Mutating a nanobody against a DUF1934 protein

The target was a DUF1934 domain-containing protein from Halobacteroidaceae.

Target sequence: MTKEVSIKITGKQKNGTEETEINNHTKGKFYNKQGTYYLRYQEEAKGLKGVNTTLKIEDNQVTLIRQGKVRTIQEFMPQTKTKFDYKTPYGRLELEIEVEILNVNIGSRAGEINLKYQLYDKQGLIGTNWLNIVYKEE

Starting nanobody, numbered sequentially along the chain: QVQLQESGGGLVEAGGSLRLSCLGSGLKSRLLVRGWFRQAPGKEREFVASILTTSGQTNYADSVKGRFTISRDNAKNTVYLQMSSLKPEDTAVYYCAGLRLNGSDVWGQGTQVTVSS

Predicted starting complex, target first:
């Protein structure tokens, strides 16, 4: 059963002493397919227009999929480093995620995902990222 | 808020050289990659070159390989495009741009490069 949901997305990024917080509110769809939960939404923020984001949510893993002007599949697993490609108009970027915290609380009417992770390239740490996503049935 | 400002455009004869600069200011978050795009009148904006902020890895459009070089000075928060062996078809407005960690980008206002025959 697909449900219409409101979604609040808070992103924090820290690199050295610099810290940025971005908040976004949007609408999307929440559904279950064969025991796996999905949260799907389209970004309306400036610079991300036309990008579709899907979160595939499993017991011990979240997969973030973006399609549109950028294309990426990012796997978040607790205490795990994973490599991914970030396909962009500037070229293909090869990056790595190291997850520190993954907390998932999924309900039929509302839920929350919390992520803390480090992002790397071949030269080392780019920065620390936090992602909080809250959805609620409309 | 992030601002990018281009400089160094102008008129140059075919076969000549120009160096464009892109100064970043007001940065609160690091750009993952910075690059140059160009747009001739009546044409779509096209990729020219890019450089990853941390590793310095570069990428070039085929049309400019061997003639253009992208470089950076992280202390000055500046990215450069050295253009040589310029051709009339390189005539365009050149934009610098950068991609944030969240996948959004930021653009400069552009600088005109005109290559006369």
């Amino acid at each position: 059963m697909t449900k219409e949901v409101s979604i609040k997305i808070t992103g924090k990024q820290k690199n050295g002493t610099e810290e940025t917080e971005i908040n976004n509110h949007t609408k999307g769809k929440f559904y279950n397919k064969q025991g796996t939960y999905y949260l799907r939404y389209q970004e309306e923020a400036k610079g991300l227009k036309g990008v579709n984001t899907t979160l595939k949510i499993e017991d011990n893993q979240v997969t973030l999929i973006r399609q549109g002007k950028v294309r990426t599949i990012q796997e978040f697993m607790p205490q795990t480093k994973t490599k991914f490609d970030y396909k962009t108009p500037y070229g293909r970027l090869e990056l790595e995620i190291e997850v520190e915290i993954l907390n998932v609380n999924i309900g039929s009417r509302a839920g929350e995902i919390n992520l803390k992770y480090q992002l790397y390239d071949k030269q080392g740490l780019i920065g620390t990222n936090w992602l909080n996503i809250v959805y609620k049935e409309e | 808020q992030v601002q990018l400002q281009e400089s160094g455009g102008g008129l140059v004869e075919a076969g000549g050289s120009l160096r464009l600069s892109c100064l970043g200011s007001g940065l609160k978050s690091r750009l993952l990659v910075r690059g140059w795009f160009r747009q001739a009148p009546g044409k779509e904006r096209e990729f020219v070159a890019s450089i990853l902020t941390t590793s310095g890895q570069t990428n070039y459009a085929d049309s400019v390989k061997g003639r253009f070089t992208i470089s950076r000075d992280n202390a000055k928060n500046t990215v450069y495009l050295q253009m040589s062996s310029l051709k009339p078809e390189d005539t365009a407005v050149y934009y610098c741009a950068g991609l944030r960690l969240n996948g959004s980008d930021v653009w400069g206002q552009g600088t005109q490069v005109t290559v006369s025959s």

Every structure and binding outcome here came from prediction, and none was measured.

Step 1 was S50Q/L52F/S55P in CDR2, and its predicted effect was strongly negative. In the parent, S50 hydrogen-bonded to the backbone of target Y90 and lay against that residue, while L52 touched target L93 and S55 touched target Q123. The mutant could not be placed reliably on the target. Extra bulk or a backbone-restricting proline may have spoiled the fit, but no single mutation could be blamed.

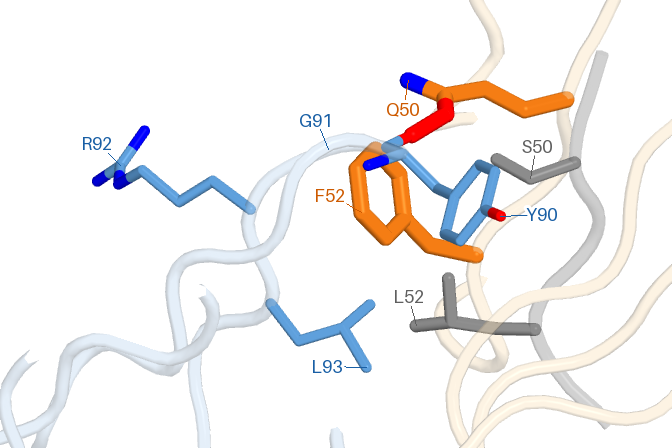
L52F and S50Q near target Y90, G91, R92 and L93, with old side chains gray, new ones orange and target residues blue. Here and below, any dashes link polar atoms that lie close in one sampled model; the text follows the consensus of the predictions, so the two can differ.

Step 2, L32M/L99Y, had a strongly negative predicted effect. In CDR1, residue 32 traded target Y86 and L93 for I126. In CDR3, Y99 made a hydrogen bond to target Y90 but gave up the leucine's contact with T88. The nanobody shifted, breaking the salt bridge from its D105 to target K69 and the backbone hydrogen bond from its G103 to target Y86. The starting design remained the parent.

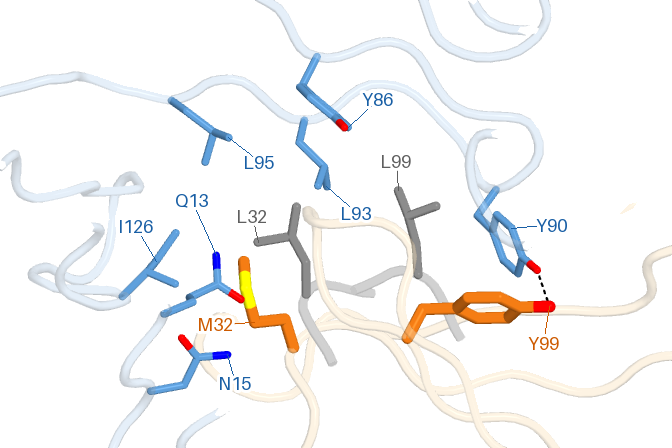
L32M and L99Y with target Y86, Y90, L93 and I126.

For step 3, K28R/G103D, the predicted effect was sharply negative. CDR1 residue 28 only grazed the target either way. CDR3 residue 103 lost its backbone hydrogen bond to target Y86, and the nanobody's G98 lost its own to target Y90. Glycine may have allowed a loop shape that aspartate disfavored, although G103D was not tested alone.

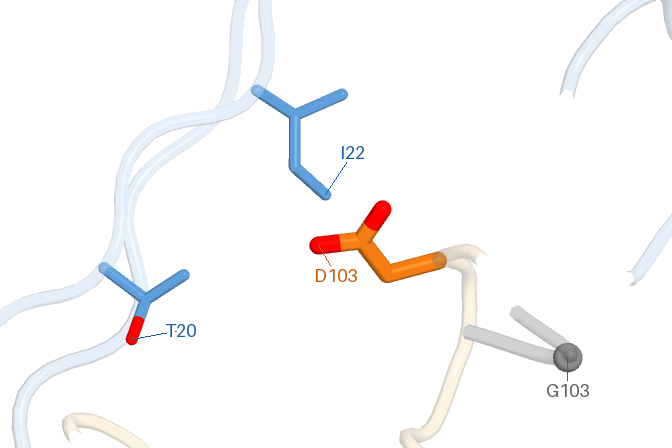
G103D near target T20 and I22, with the old binder overlaid on the new pose.

Step 4 tried L99K, with a strongly negative predicted effect. The lysine kept the leucine's contacts with target T88 and Y90 and added Y86, but further along CDR3, the bonds from G103 to target Y86 and from D105 to target K69 disappeared. A positive charge was probably unwelcome in this partly aromatic site, even though lysine's hydrocarbon stem could pack there.

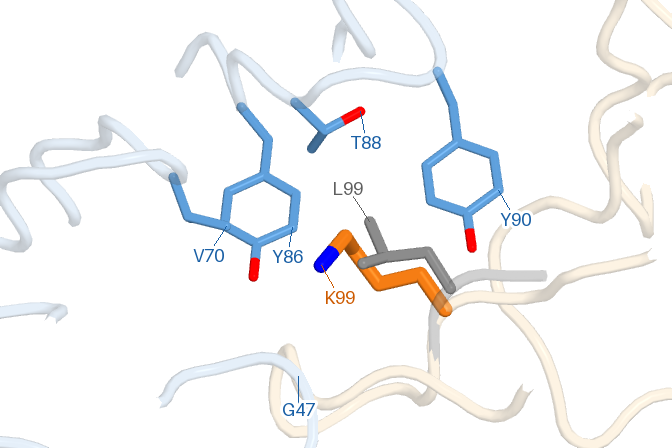
L99K among target G47, V70, Y86, T88 and Y90.

L32I, in step 5, was essentially neutral in the prediction. Isoleucine sat against target Y86 and L93 as leucine had, and the neighboring nanobody residue V33 picked up L93. The patch seemed to accept either branched hydrophobic side chain, and the parent kept L32.

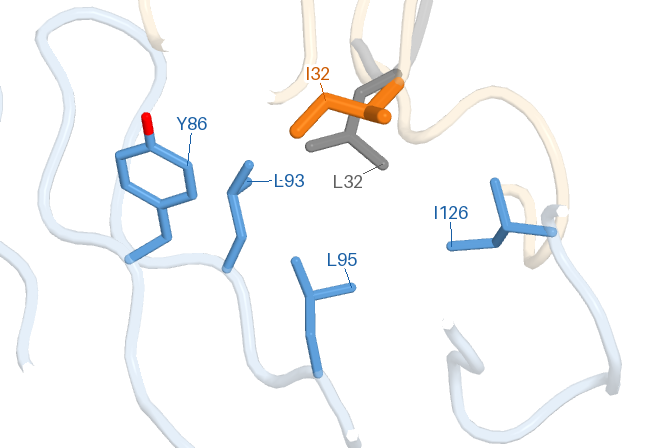
L32I beside target Y86, L93, L95 and I126.

In step 6, D105N produced a large negative predicted effect. Asparagine is nearly the same shape as aspartate but uncharged, so this CDR3 position lost its salt bridge to target K69. It formed a backbone hydrogen bond with target G47 and another hydrogen bond with Y90, which apparently could not replace the charge pair.

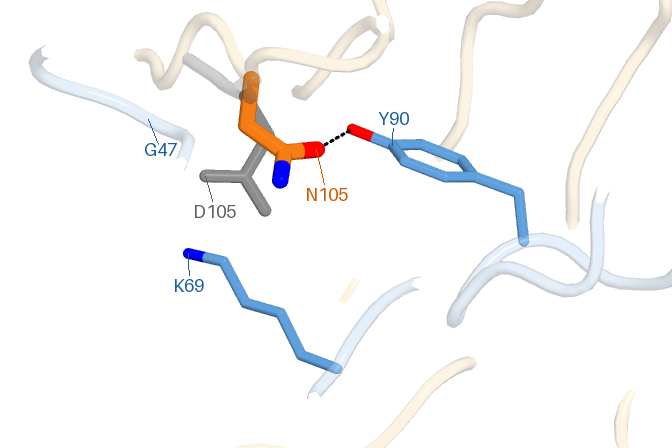
D105N with target G47, K69 and Y90.

Step 7 was L99M, and the predicted effect was positive. Methionine retained target T88 and Y90 and also reached Y86. Lysine had touched the same residues, so reach alone was not the explanation. More likely, a flexible, uncharged side chain filled the space without upsetting the rest of CDR3. This design became the parent.

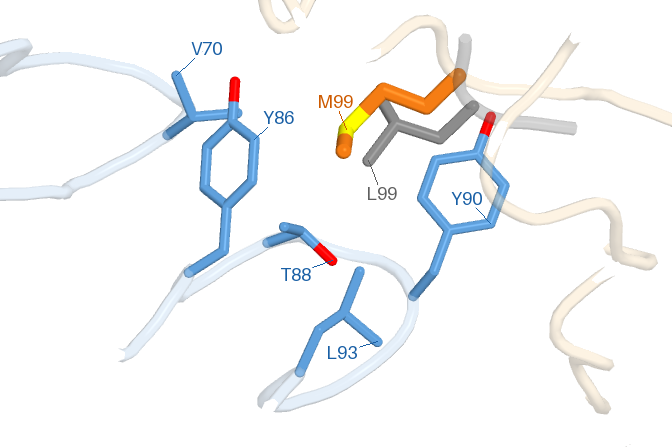
L99M among target V70, Y86, T88, Y90 and L93.

S29L, in step 8, left the prediction about where it was. The CDR1 serine had no consistent contact, and leucine merely brushed target Q13, T20 and I22. It probably buried too little surface to matter, and it was not kept.

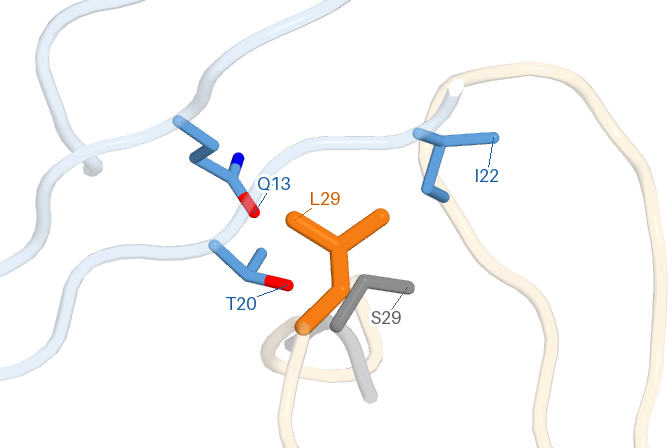
S29L near target Q13, T20 and I22.

Step 9 combined R34Y/M99F, and the predicted effect was heavily negative. CDR1 residue 34 lost its faint contact with target Y90, while F99 held on to Y90 but let go of Y86 and T88. The nanobody moved, with its R30 switching salt-bridge partners from target E18 to D121 and its framework F37 leaving target P89. As in step 2, a ring at 99 accompanied a displaced pose, though both times another mutation was present.

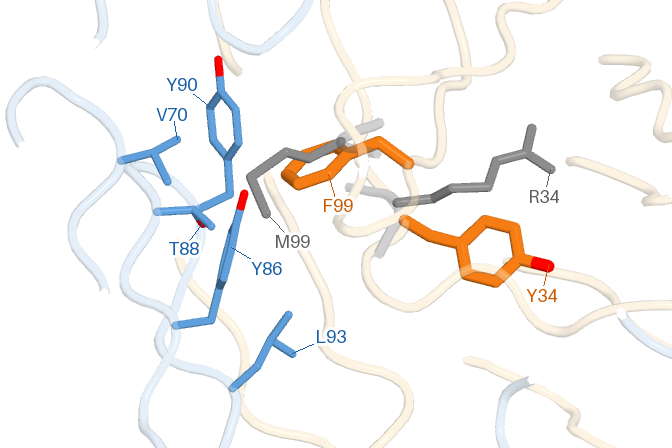
M99F and R34Y with target V70, Y86, T88, Y90 and L93.

With T54M in step 10, the predicted effect was negligible. Both side chains at this CDR2 position rested on target I126. The nanobody's L32 gained target L95, while its R30 lost the salt bridge to target E18 and its S55 lost a hydrogen bond to target D121. These changes may have roughly cancelled, and the parent kept T54.

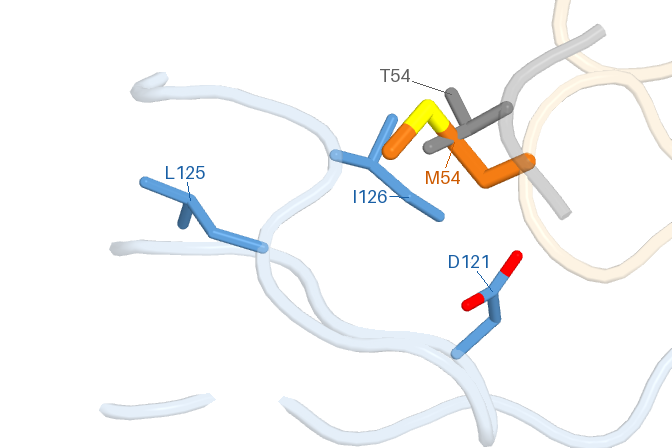
T54M beside target D121, L125 and I126.

The predicted effect of step 11, S29T/A97G/G98L, was strongly negative. T29 gained a hydrogen bond to target N15 and contact with E18. At the base of CDR3, however, A97 had nestled against target Y90 and G98 had hydrogen-bonded to it through the backbone, whereas their replacements hardly reached it. The nanobody's L32 also left target Y86 and L93. Loosening the hold on Y90 was a plausible cause, though the mutations were not separated.

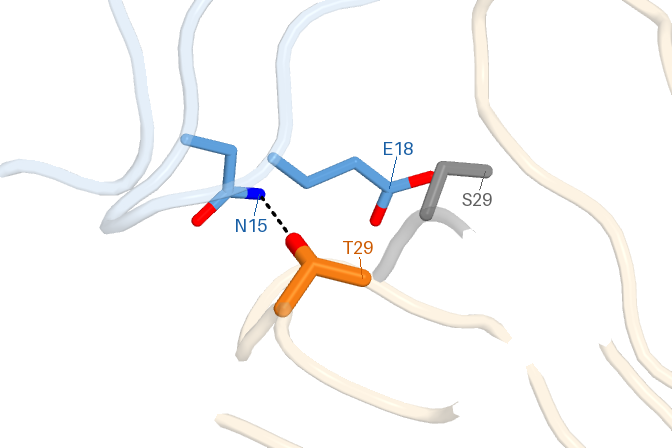
S29T near target N15 and E18, with the old binder overlaid on the new pose.

Step 12 tested S50I, for a strongly negative predicted effect. Isoleucine removed the hydroxyl suited to bonding with the backbone of target Y90 and added bulk beside it. As in step 1, no dependable pose emerged. This time the mutation stood alone, suggesting that position 50 needed to be small, polar or both.

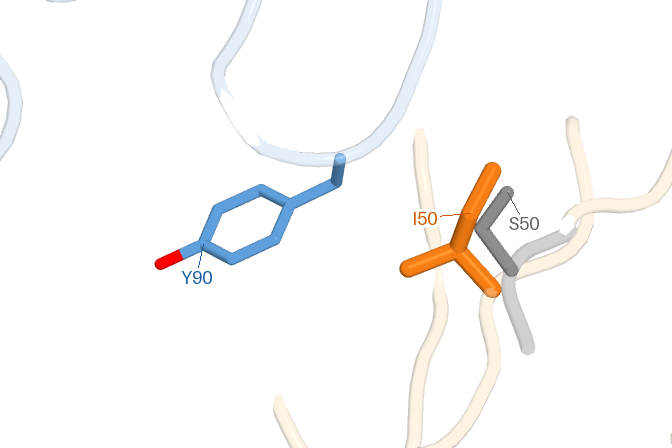
S50I next to target Y90.

Step 13 paired T54N/N102S and had a positive predicted effect. Residue 54 left target I126 to hydrogen-bond with D121 and the backbone of G124, also touching Q123. Nearby, the nanobody's Q57 gained hydrogen bonds to the backbone of target R92 and E94, although its R30 lost the salt bridge to target E18. CDR3 residue 102 was marginal before and after. The contacts pointed to asparagine's amide suiting this polar turn, but neither mutation was isolated. Both went into the new parent.

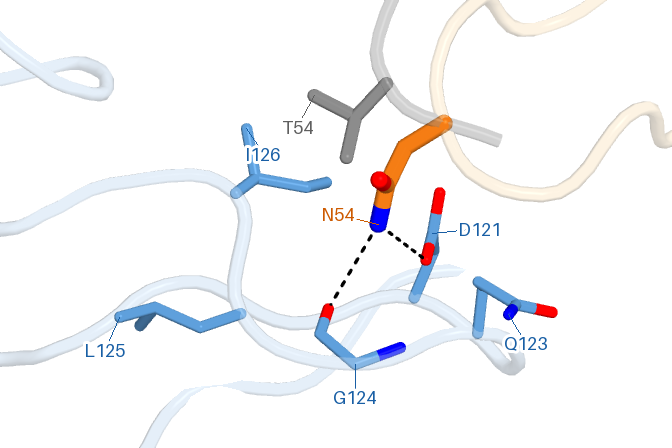
T54N with target D121, Q123, G124, L125 and I126.

For L52M/S104R/D105E in step 14, the predicted effect was positive. In CDR2, M52 kept target L93 and extended to D121. In CDR3, R104 lay against target K46 and G47, where serine had only skimmed G47. E105 preserved the salt bridge to target K69 and the hydrogen bond to Y90 that D105 had by then acquired, and it also packed against Y90. The longer side chains may have covered more surface, even though M99 lost target Y86. Their shares of the gain were unknown, and all three were carried forward.

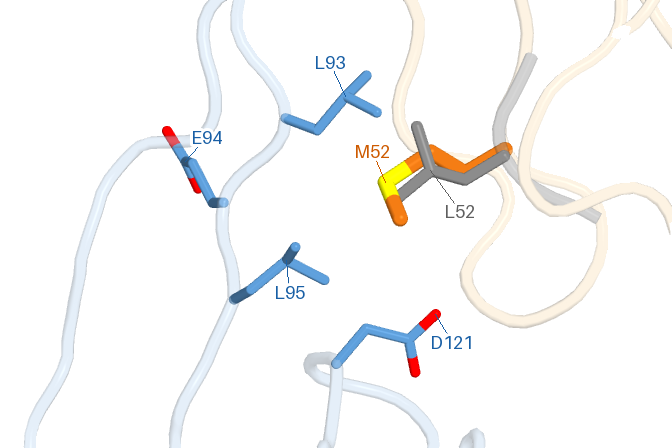
L52M beside target L93, E94, L95 and D121.

Step 15 was M99W, whose predicted effect was negative. Tryptophan touched target Y90 but lost T88. The nanobody's S50 and A97 also stopped packing against Y90, and its L32 came off target L93. The bulky ring probably crowded the site, in line with the tyrosine and phenylalanine variants, and the parent kept M99.

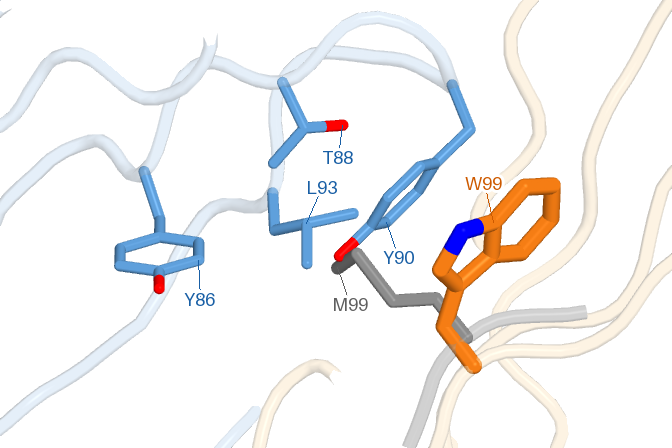
M99W with target Y86, T88, Y90 and L93.

The best design overall was the one from step 14, carrying L52M/T54N/L99M/N102S/S104R/D105E. Its predicted binding was far better than that of the starting nanobody, and its interface was modelled with confidence.

Final sequence: QVQLQESGGGLVEAGGSLRLSCLGSGLKSRLLVRGWFRQAPGKEREFVASIMTNSGQTNYADSVKGRFTISRDNAKNTVYLQMSSLKPEDTAVYYCAGMRLSGREVWGQGTQVTVSS

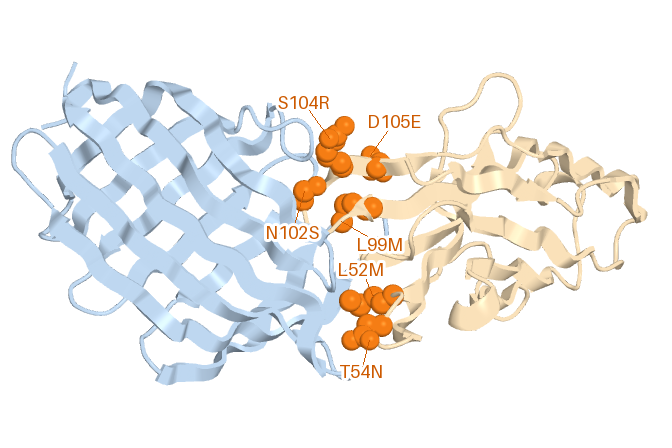
The whole final complex, with the target pale blue, the binder pale orange and side chains that differ from the start as orange spheres.

Above all, the predictions favored a close fit around target Y90. The nanobody enclosed it with hydrophobic V33, F37, F47 and M99, small S50 and A97, and the backbone of G98. Methionine did best at 99, ahead of leucine, while lysine and every aromatic variant fared worse than their parents. An acid at 105, facing target K69, was preferred over the neutral amide.

Around that center, the favored design put hydrophobic side chains at 32 and 52 against target L93, and at 101 against target L119 and I126. Polar N54 and S55 met target D121, while Q57 and N59 hydrogen-bonded to the backbone of the strand carrying target R92. At the edges, R104 lay on target K46 and G47, and R30 was again paired with target E18. Several of these roles were inferred from contacts alone.

The predictions argued against bulk at 50, a positive charge or a ring at 99, and losing the charge at 105. Less conclusively, they also favored leaving A97, G98 and G103 alone. New contacts at the rim did not make up for disturbing the hold on target Y90 or K69.